Researcher: The target is the energy transducer TonB from Paracoccaceae, possibly a single domain of it: MGSASTDAMSSVIELRAHMRPDGGVERVEMLSANGPSEAGNRTAYETARRAVMRCAQNGALPADKYEQWQQIDMTFDYNAMRLR

The starting nanobody, numbered sequentially like the target, is: QVQLVESGGGSVQAGGSLRLSCAASGNTGIIDAMGWFRQGPGKEREGVASINLDFGITYYTDSVKGRFTISQDNAKNTIYLQMNSLKPEDTAMYFCAGNVGFIIVLKHPAQVNYWGRGTQVTVSS

Predicted complex (target, then binder):
């Protein structure tokens, strides 16, 4: 699997996942990006958004504490991603 | 099964730095996320930072953002927590944690499948 564009490889993206009460992800918001180009930042964001949407949080987060995890802030650094 | 062993705790003056390490051994290929939790006197164990080992996506609790950095080495069996600008309220027992599910962020104790025994961090004013 190839990498994203060269500019995206330099991007660090701050994200906010908006969680459903069942532990699924409703949507992912980009809070900030620091890459060299807007297009590169958007590519890195889309990569991270897809990864977050695929990973289930089901069953592990306490439903009675939902207010504590209804929004989860994350950082995606493309260079920290596992290389094959 | 999986064993997690922390090291690097100790005492430091406020403003100082410490680096925690957590080495995983055993059947480590099943671990998808690792992180750090802490428990101060009279408080519940809380998530501090986590990293998804496949995607490199990191999470930090608000009180440590900008001061703490979680990382993994290339072997993926060890994570680190670089703690800078330490404050007395960071004083706690720090626990390495591992999850074997398909999760992005490890922030709540209920998500944890494997715990380390903990390493003490004490920050004096």
């Amino acid at each position: 699997m190839g990498s994203a564009s060269t500019d995206a490889m330099s991007s660090v993206i701050e994200l906010r996942a908006h969680m459903r009460p069942d532990g699924g992800v409703e949507r992912v918001e980009m809070l900030s990006a620091n890459g060299p180009s807007e297009a590169g930042n958007r590519t890195a964001y889309e990569t991270a958004r897809r990864a977050v949407m695929r990973c289930a949080q089901n069953g592990a987060l306490p439903a009675d504490k939902y207010e504590q995890w209804q929004q989860i802030d994350m950082t995606f650094d493309y260079n920290a991603m596992r290389l094959r | 099964q999986v064993q997690l062993v922390e090291s690097g705790g100790g005492s430091v003056q406020a403003g100082g730095s410490l680096r925690l390490s957590c080495a995983a051994s055993g059947n480590t290929g099943i671990i998808d996320a690792m992180g750090w939790f802490r428990q101060g006197p009279g408080k519940e164990r809380e998530g501090v930072a986590s990293i998804n080992l496949d995607f490199g996506i990191t999470y930090y609790t608000d009180s440590v953002k900008g001061r703490f950095t979680i990382s993994q080495d290339n072997a993926k069996n060890t994570i680190y927590l670089q703690m800078n600008s330490l404050k007395p309220e960071d004083t706690a027992m720090y626990f390495c944690a591992g999850n074997v599910g398909f999760i992005i962020v490890l922030k709540h104790p209920a998500q944890v499948n494997y715990w380390g025994r903990g390493t003490q961090v004490t920050v004096s004013s």

Modeller: Every structure and effect on binding here is computed, a judgement from how the predicted interface rates rather than a measurement.

Researcher: How does D54R+F55G, in the binder's CDR2, look for binding?

Modeller: Poor; predicted binding deteriorates. D54 has a backbone hydrogen bond with the target's R82, whereas arginine finds no lasting partner. F55 rests against target A51 and C55, while glycine only brushes target F76 and M81. Either mutation could be responsible, and the starting design stays.

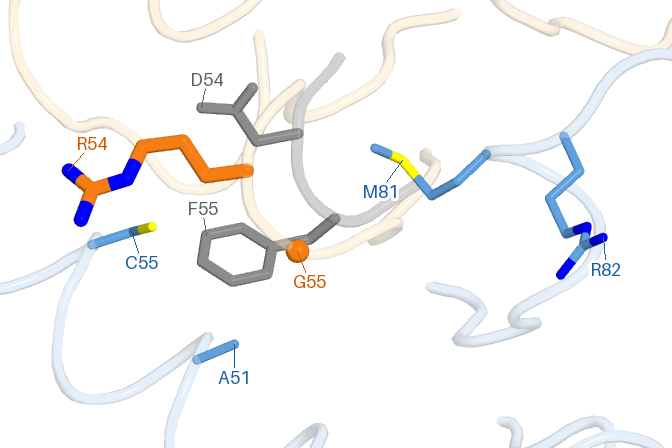
D54R+F55G near target A51, C55, M81 and R82, with old side chains gray, new ones orange and target residues blue. Here and below, any dashes link polar atoms that lie close in one sampled model; the text counts only contacts that most of the models share.

Researcher: Is I103N+Q111Y, in CDR3, an upgrade or a downgrade?

Modeller: A large predicted downgrade. I103 only grazes the target's C55 and Q57, while Q111 lies against its A60 and L61. With a polar asparagine and a bulky tyrosine there, the binder has no reliable placement, so the blame can't be assigned.

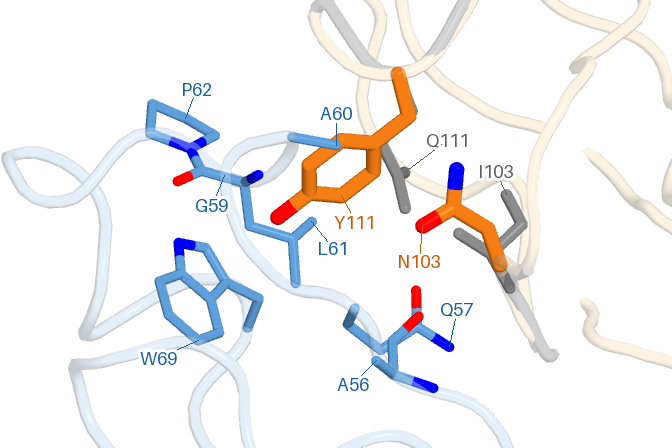
I103N+Q111Y laid onto the earlier design's pose, near target A56, Q57, A60 and L61.

Researcher: Is the interaction likely to be reinforced by F55A+V105P?

Modeller: No, likely badly undermined, and the pose becomes uncertain. Alanine removes the ring that meets target A51 and C55. V105, in CDR3, sits against target I72 and M74, and proline there may distort the loop, though the two effects can't be separated.

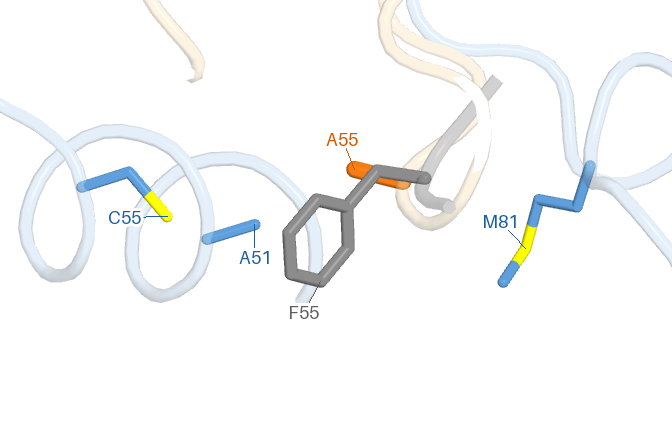
F55A beside target A51, C55 and M81.

Researcher: Can G56A, in CDR2, be regarded as beneficial?

Modeller: Yes, it is predicted to be highly beneficial. Glycine merely skims target T75, A80 and M81; alanine nestles against A80 and M81, its methyl group probably filling a small hydrophobic gap. The binder's D54 and N74 also reach target R84. This becomes the best design so far.

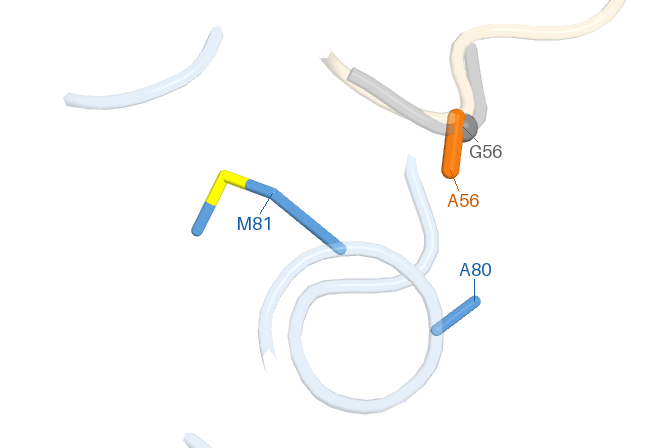
G56A beside target A80 and M81.

Researcher: True or false: adding I104D would cost the binder some of its binding.

Modeller: True, much of the predicted binding is lost. I104, in CDR3, lies against the target's C55 and M74, and with aspartate no convincing complex emerges. Burying a charge against those nonpolar side chains is probably too costly.

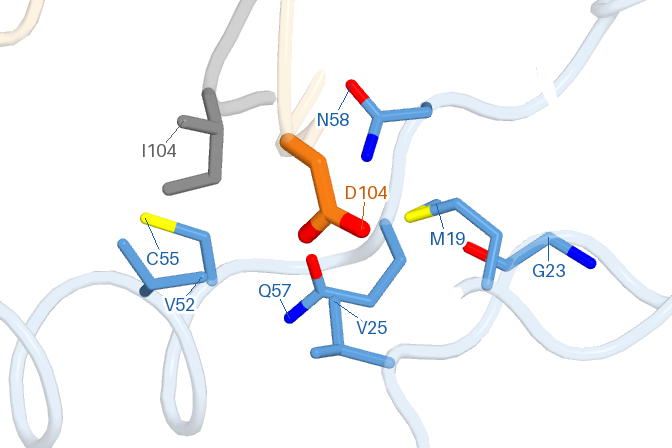
I104D laid onto the earlier design's pose, near target M19, V25, V52 and C55.

Researcher: How does I57T+F102Y look?

Modeller: Very poor; modelled binding falls sharply, leaving no dependable pose. I57, in CDR2, meets target M74 and F76, a greasy surface that threonine should suit less well. F102, in CDR3, only skims target C55, A56 and N58. Each mutation adds a hydroxyl, and either could be at fault.

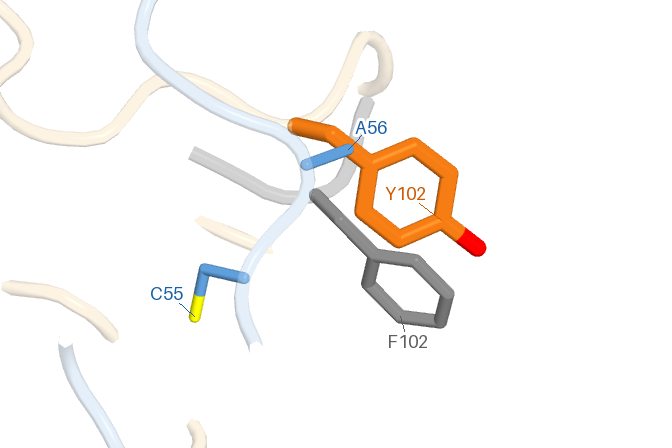
F102Y laid onto the earlier design's pose, beside target C55 and A56.

Researcher: Is N52S+I57V+I104W an upgrade or a downgrade?

Modeller: A steep downgrade in the prediction, with the binder's position unresolved. N52, in CDR2, hardly reaches target C55, but both isoleucines press against target M74. Valine may leave a gap and tryptophan may crowd the site, although neither is tested alone.

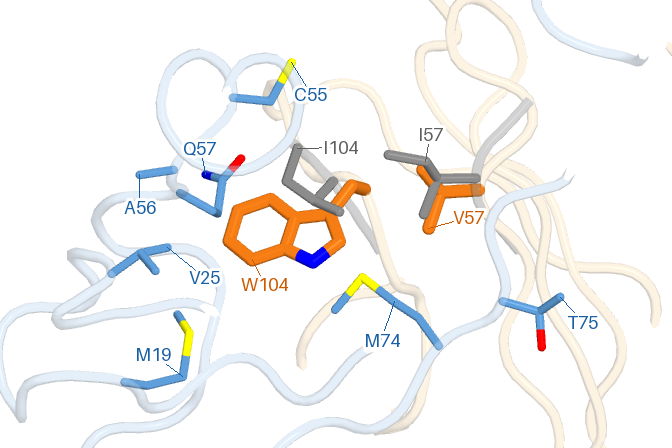
I57V and I104W near target M19, V25, C55 and M74.

Researcher: Is V105S likely to reinforce the interaction?

Modeller: No, it is likely to undermine it severely. Valine fits against target I72 and M74, whereas serine keeps only a faint touch on I72. A small polar side chain apparently can't cover this hydrophobic stretch of strand.

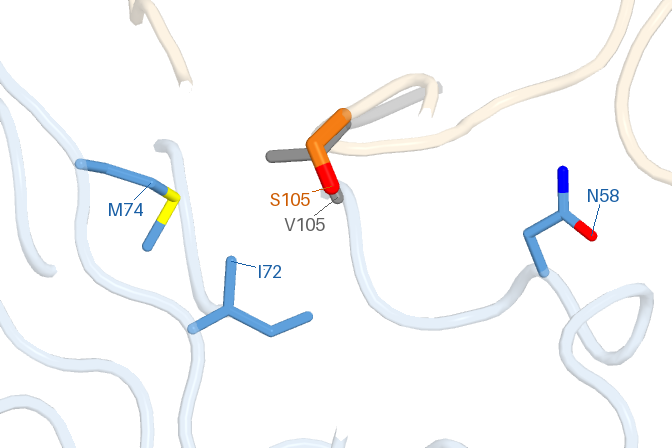
V105S near target N58, I72 and M74.

Researcher: Can F55G+F102I be regarded as beneficial?

Modeller: No, it is computed to be strongly detrimental. In the best design so far, F55 leans on target A51, and F102 has only glancing contacts around target C55. The variant has no trustworthy pose, and such modest contacts don't explain so large a drop.

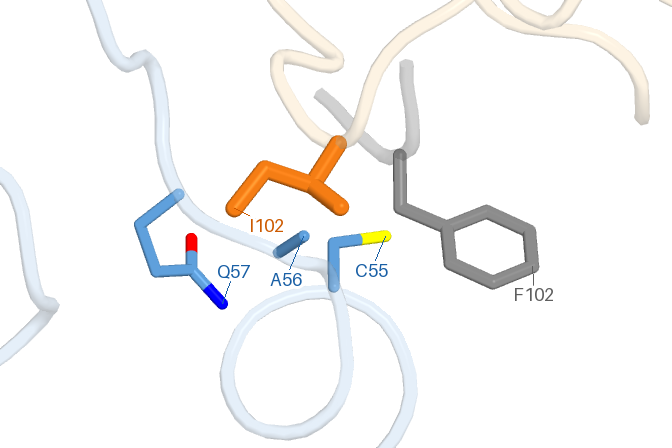
F102I laid onto the earlier design's pose, near target C55, A56 and Q57.

Researcher: True or false: D54E+T58Q+F102S would cost some binding.

Modeller: False; it gains predicted binding. E54 keeps the backbone hydrogen bond to target R84, Q58 keeps the backbone pairing with target T75, and S102, like phenylalanine, just brushes target C55. The binder's framework K65 regains a salt bridge with target D73. These similar contacts single out no one mutation, and all three join G56A in the best design so far.

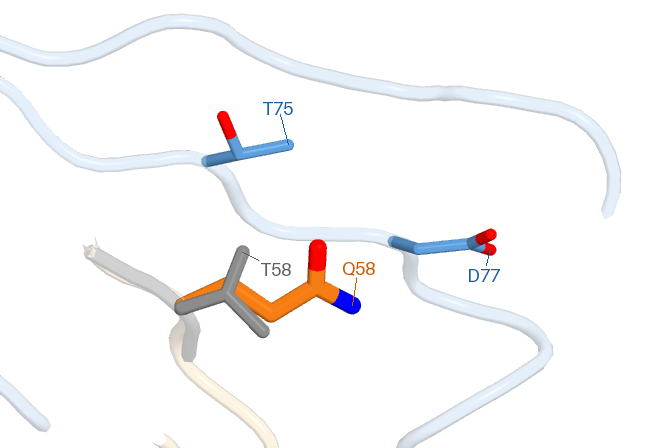
T58Q beside target T75 and D77.

Researcher: How does I103G+H108F, in CDR3, look?

Modeller: Unremarkable, with predicted binding about unchanged. H108 meets only target P62, while phenylalanine spreads across target L61, P62, K65, Q68 and W69. However, G103 gives up isoleucine's light contacts, the binder's K107 loses target Q68 and I72, and its E54 loses R84. Gains and losses may cancel, and the pair isn't kept.

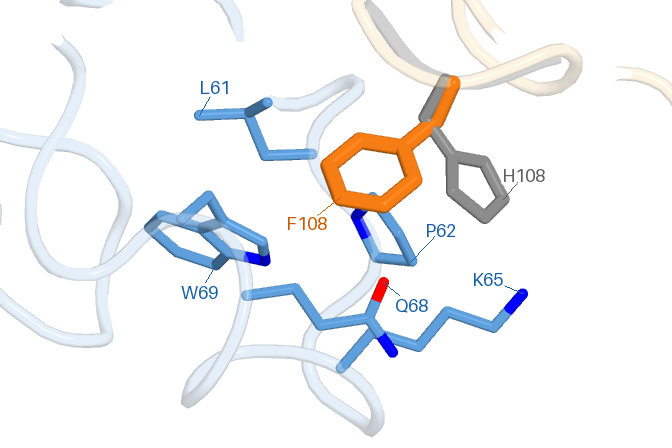
H108F among target L61, P62, K65, Q68 and W69.

Researcher: Is F55A+H108F an upgrade or a downgrade?

Modeller: A predicted upgrade. F108 again reaches beyond target P62 to L61, Q68 and W69, a largely nonpolar patch suited to an aromatic ring. A55 only grazes target A51 and F76, and the pose shifts: binder I51 now meets target A80 and M81, and binder A56 trades A80 for F76. The links to target R84 and D73 go. Neither mutation is isolated, but the F55 ring is evidently dispensable here. Both enter the best design so far.

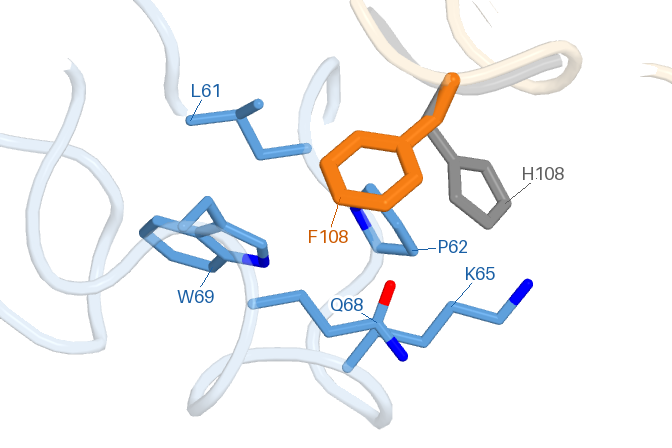
H108F, from the F55A+H108F candidate, with target L61, P62, K65, Q68 and W69.

Researcher: Is the interaction likely to be reinforced by S102D+V105W?

Modeller: No, likely greatly weakened. D102 still hydrogen-bonds to the backbone of target A56, as serine does, and adds contact with target C55. W105 reaches target M19, L61 and I72 but loses valine's hold on M74. Meanwhile binder I51 leaves target A80 and M81, and binder A56 leaves F76. The large ring may pry CDR2 away, though the new charge could contribute.

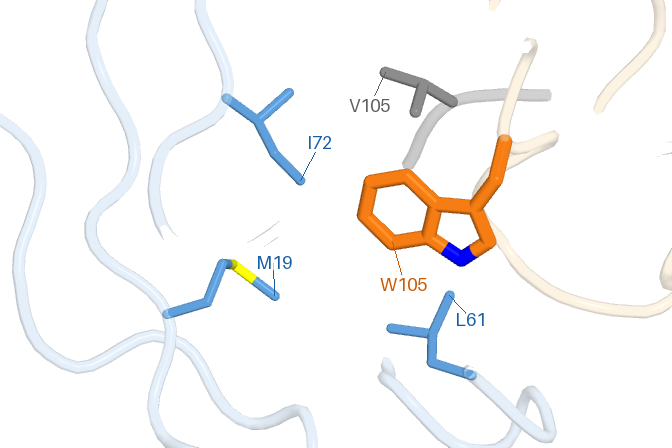
V105W near target M19, L61 and I72, with the old binder laid onto the new pose.

Researcher: Can I51W, in CDR2, be regarded as beneficial?

Modeller: No, it is predicted to be detrimental. Tryptophan touches target A80 and M81 just as isoleucine does, but binder Q58 loses its hydrogen bond to the backbone of target D77, and both Q58 and framework S71 lose target A80. The extra bulk seems to push those neighbours off.

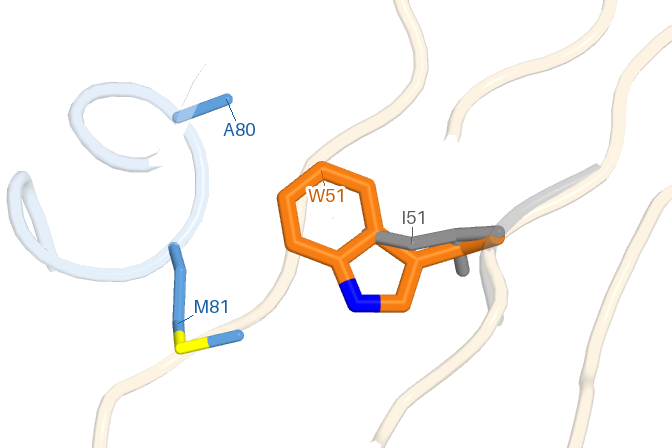
I51W beside target A80 and M81.

Researcher: True or false: G101S would cost some binding.

Modeller: False; predicted binding is retained at about the same level. This CDR3 glycine has no persistent target contact, and serine only brushes target N58, so the position seems peripheral. Glycine stays.

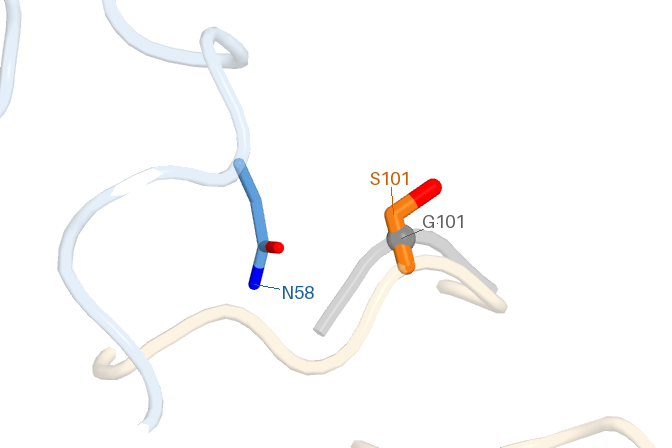
G101S near target N58.

Researcher: How does E54T look?

Modeller: Unremarkable; modelled binding is much the same. In the shifted pose, glutamate and threonine alike only skim target M81, so the charge appears to matter little. E54 stays.

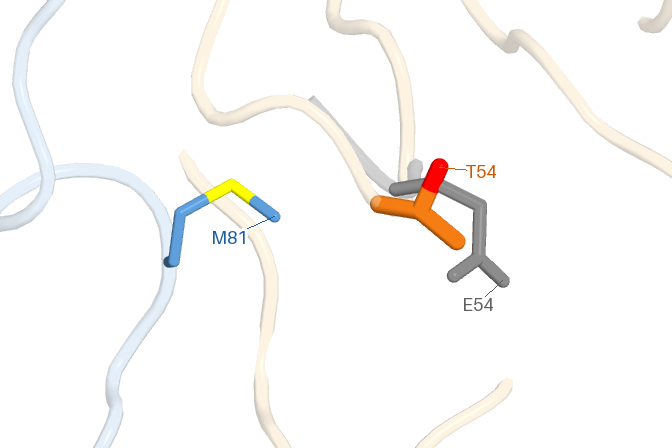
E54T near target M81.

Researcher: Is I51R+F108Y an upgrade or a downgrade?

Modeller: A downgrade, as predicted binding goes. Y108 keeps target L61, P62 and W69 and hydrogen-bonds to Q68. R51 keeps target A80 but loses M81, while binder A56 loses F76 and M81, and Q58 loses D77. Binder R19 also comes near the like-charged target R84. With losses clustered in CDR2, R51 is the likelier cause, though that is unproven.

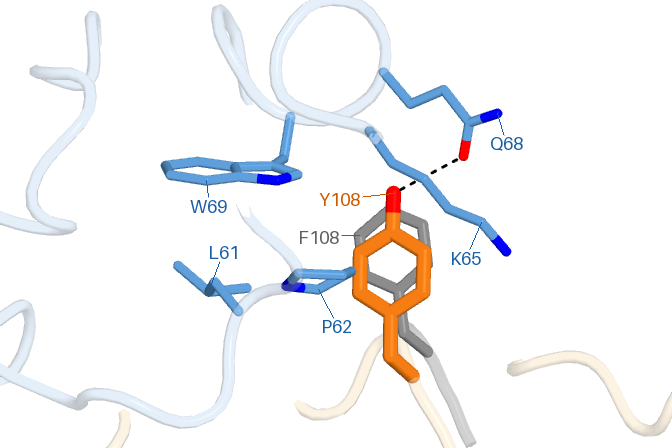
F108Y among target L61, P62, K65, Q68 and W69.

Researcher: Is A56T+Y59I likely to reinforce the interaction?

Modeller: No, likely to undermine it heavily. Binder A56 tucks against target F76, Y78 and M81 and pairs its backbone with D77; threonine keeps only M81. Y59 just grazes target D73, and isoleucine gains I72 and M74, but binder I51 and I104 lose contacts. Threonine's branch may be too large for alanine's niche, although Y59I could share the blame.

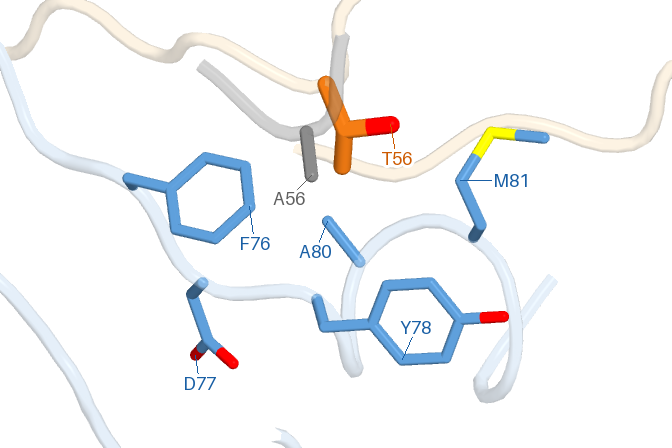
A56T near target F76, D77, Y78, A80 and M81.

Researcher: Which design comes out best overall?

Modeller: The one carrying D54E+F55A+G56A+T58Q+F102S+H108F, with a confidently modelled interface and far better predicted binding than the start: QVQLVESGGGSVQAGGSLRLSCAASGNTGIIDAMGWFRQGPGKEREGVASINLEAAIQYYTDSVKGRFTISQDNAKNTIYLQMNSLKPEDTAMYFCAGNVGSIIVLKFPAQVNYWGRGTQVTVSS

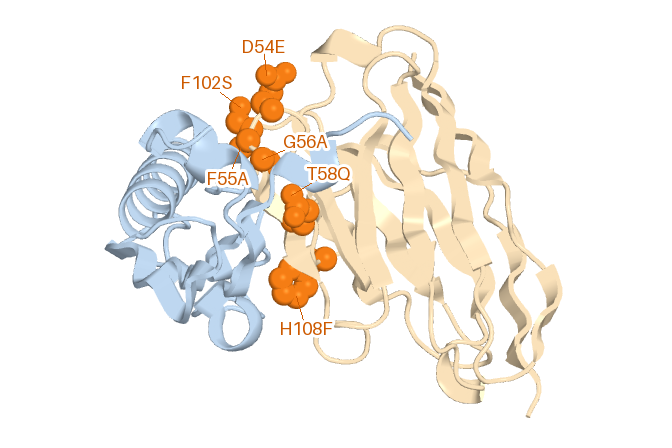
The final complex, with the target pale blue, the binder pale orange and side chains that differ from the start as orange spheres.

Researcher: What does this target want from a binder?

Modeller: The predictions favor medium-sized aliphatic side chains over its central hydrophobic surface: binder I57 against target A48, M74 and F76, I104 against V52, C55 and M74, and V105 against I72 and M74. Beside these, they favor alanine at binder 56, the one mutation that helps on its own, and isoleucine at 51 against target A80 and M81. Backbone hydrogen bonds tie binder A56, Q58 and S102 to target D77, T75 and A56 respectively, and the framework adds contacts around target A80 and M81. Phenylalanine at binder 108 suits the target's L61, P62 and W69, though its gain appears only alongside F55A.

Binder positions 54 and 101 tolerate the small polar replacements tried alone. The predictions argue against charge at 104, a small polar residue at 105 and great bulk at 51. Less certainly, because these come with other mutations, they disfavor tryptophan at 104 or 105, proline at 105, arginine at 51, threonine at 56 and shortening I57.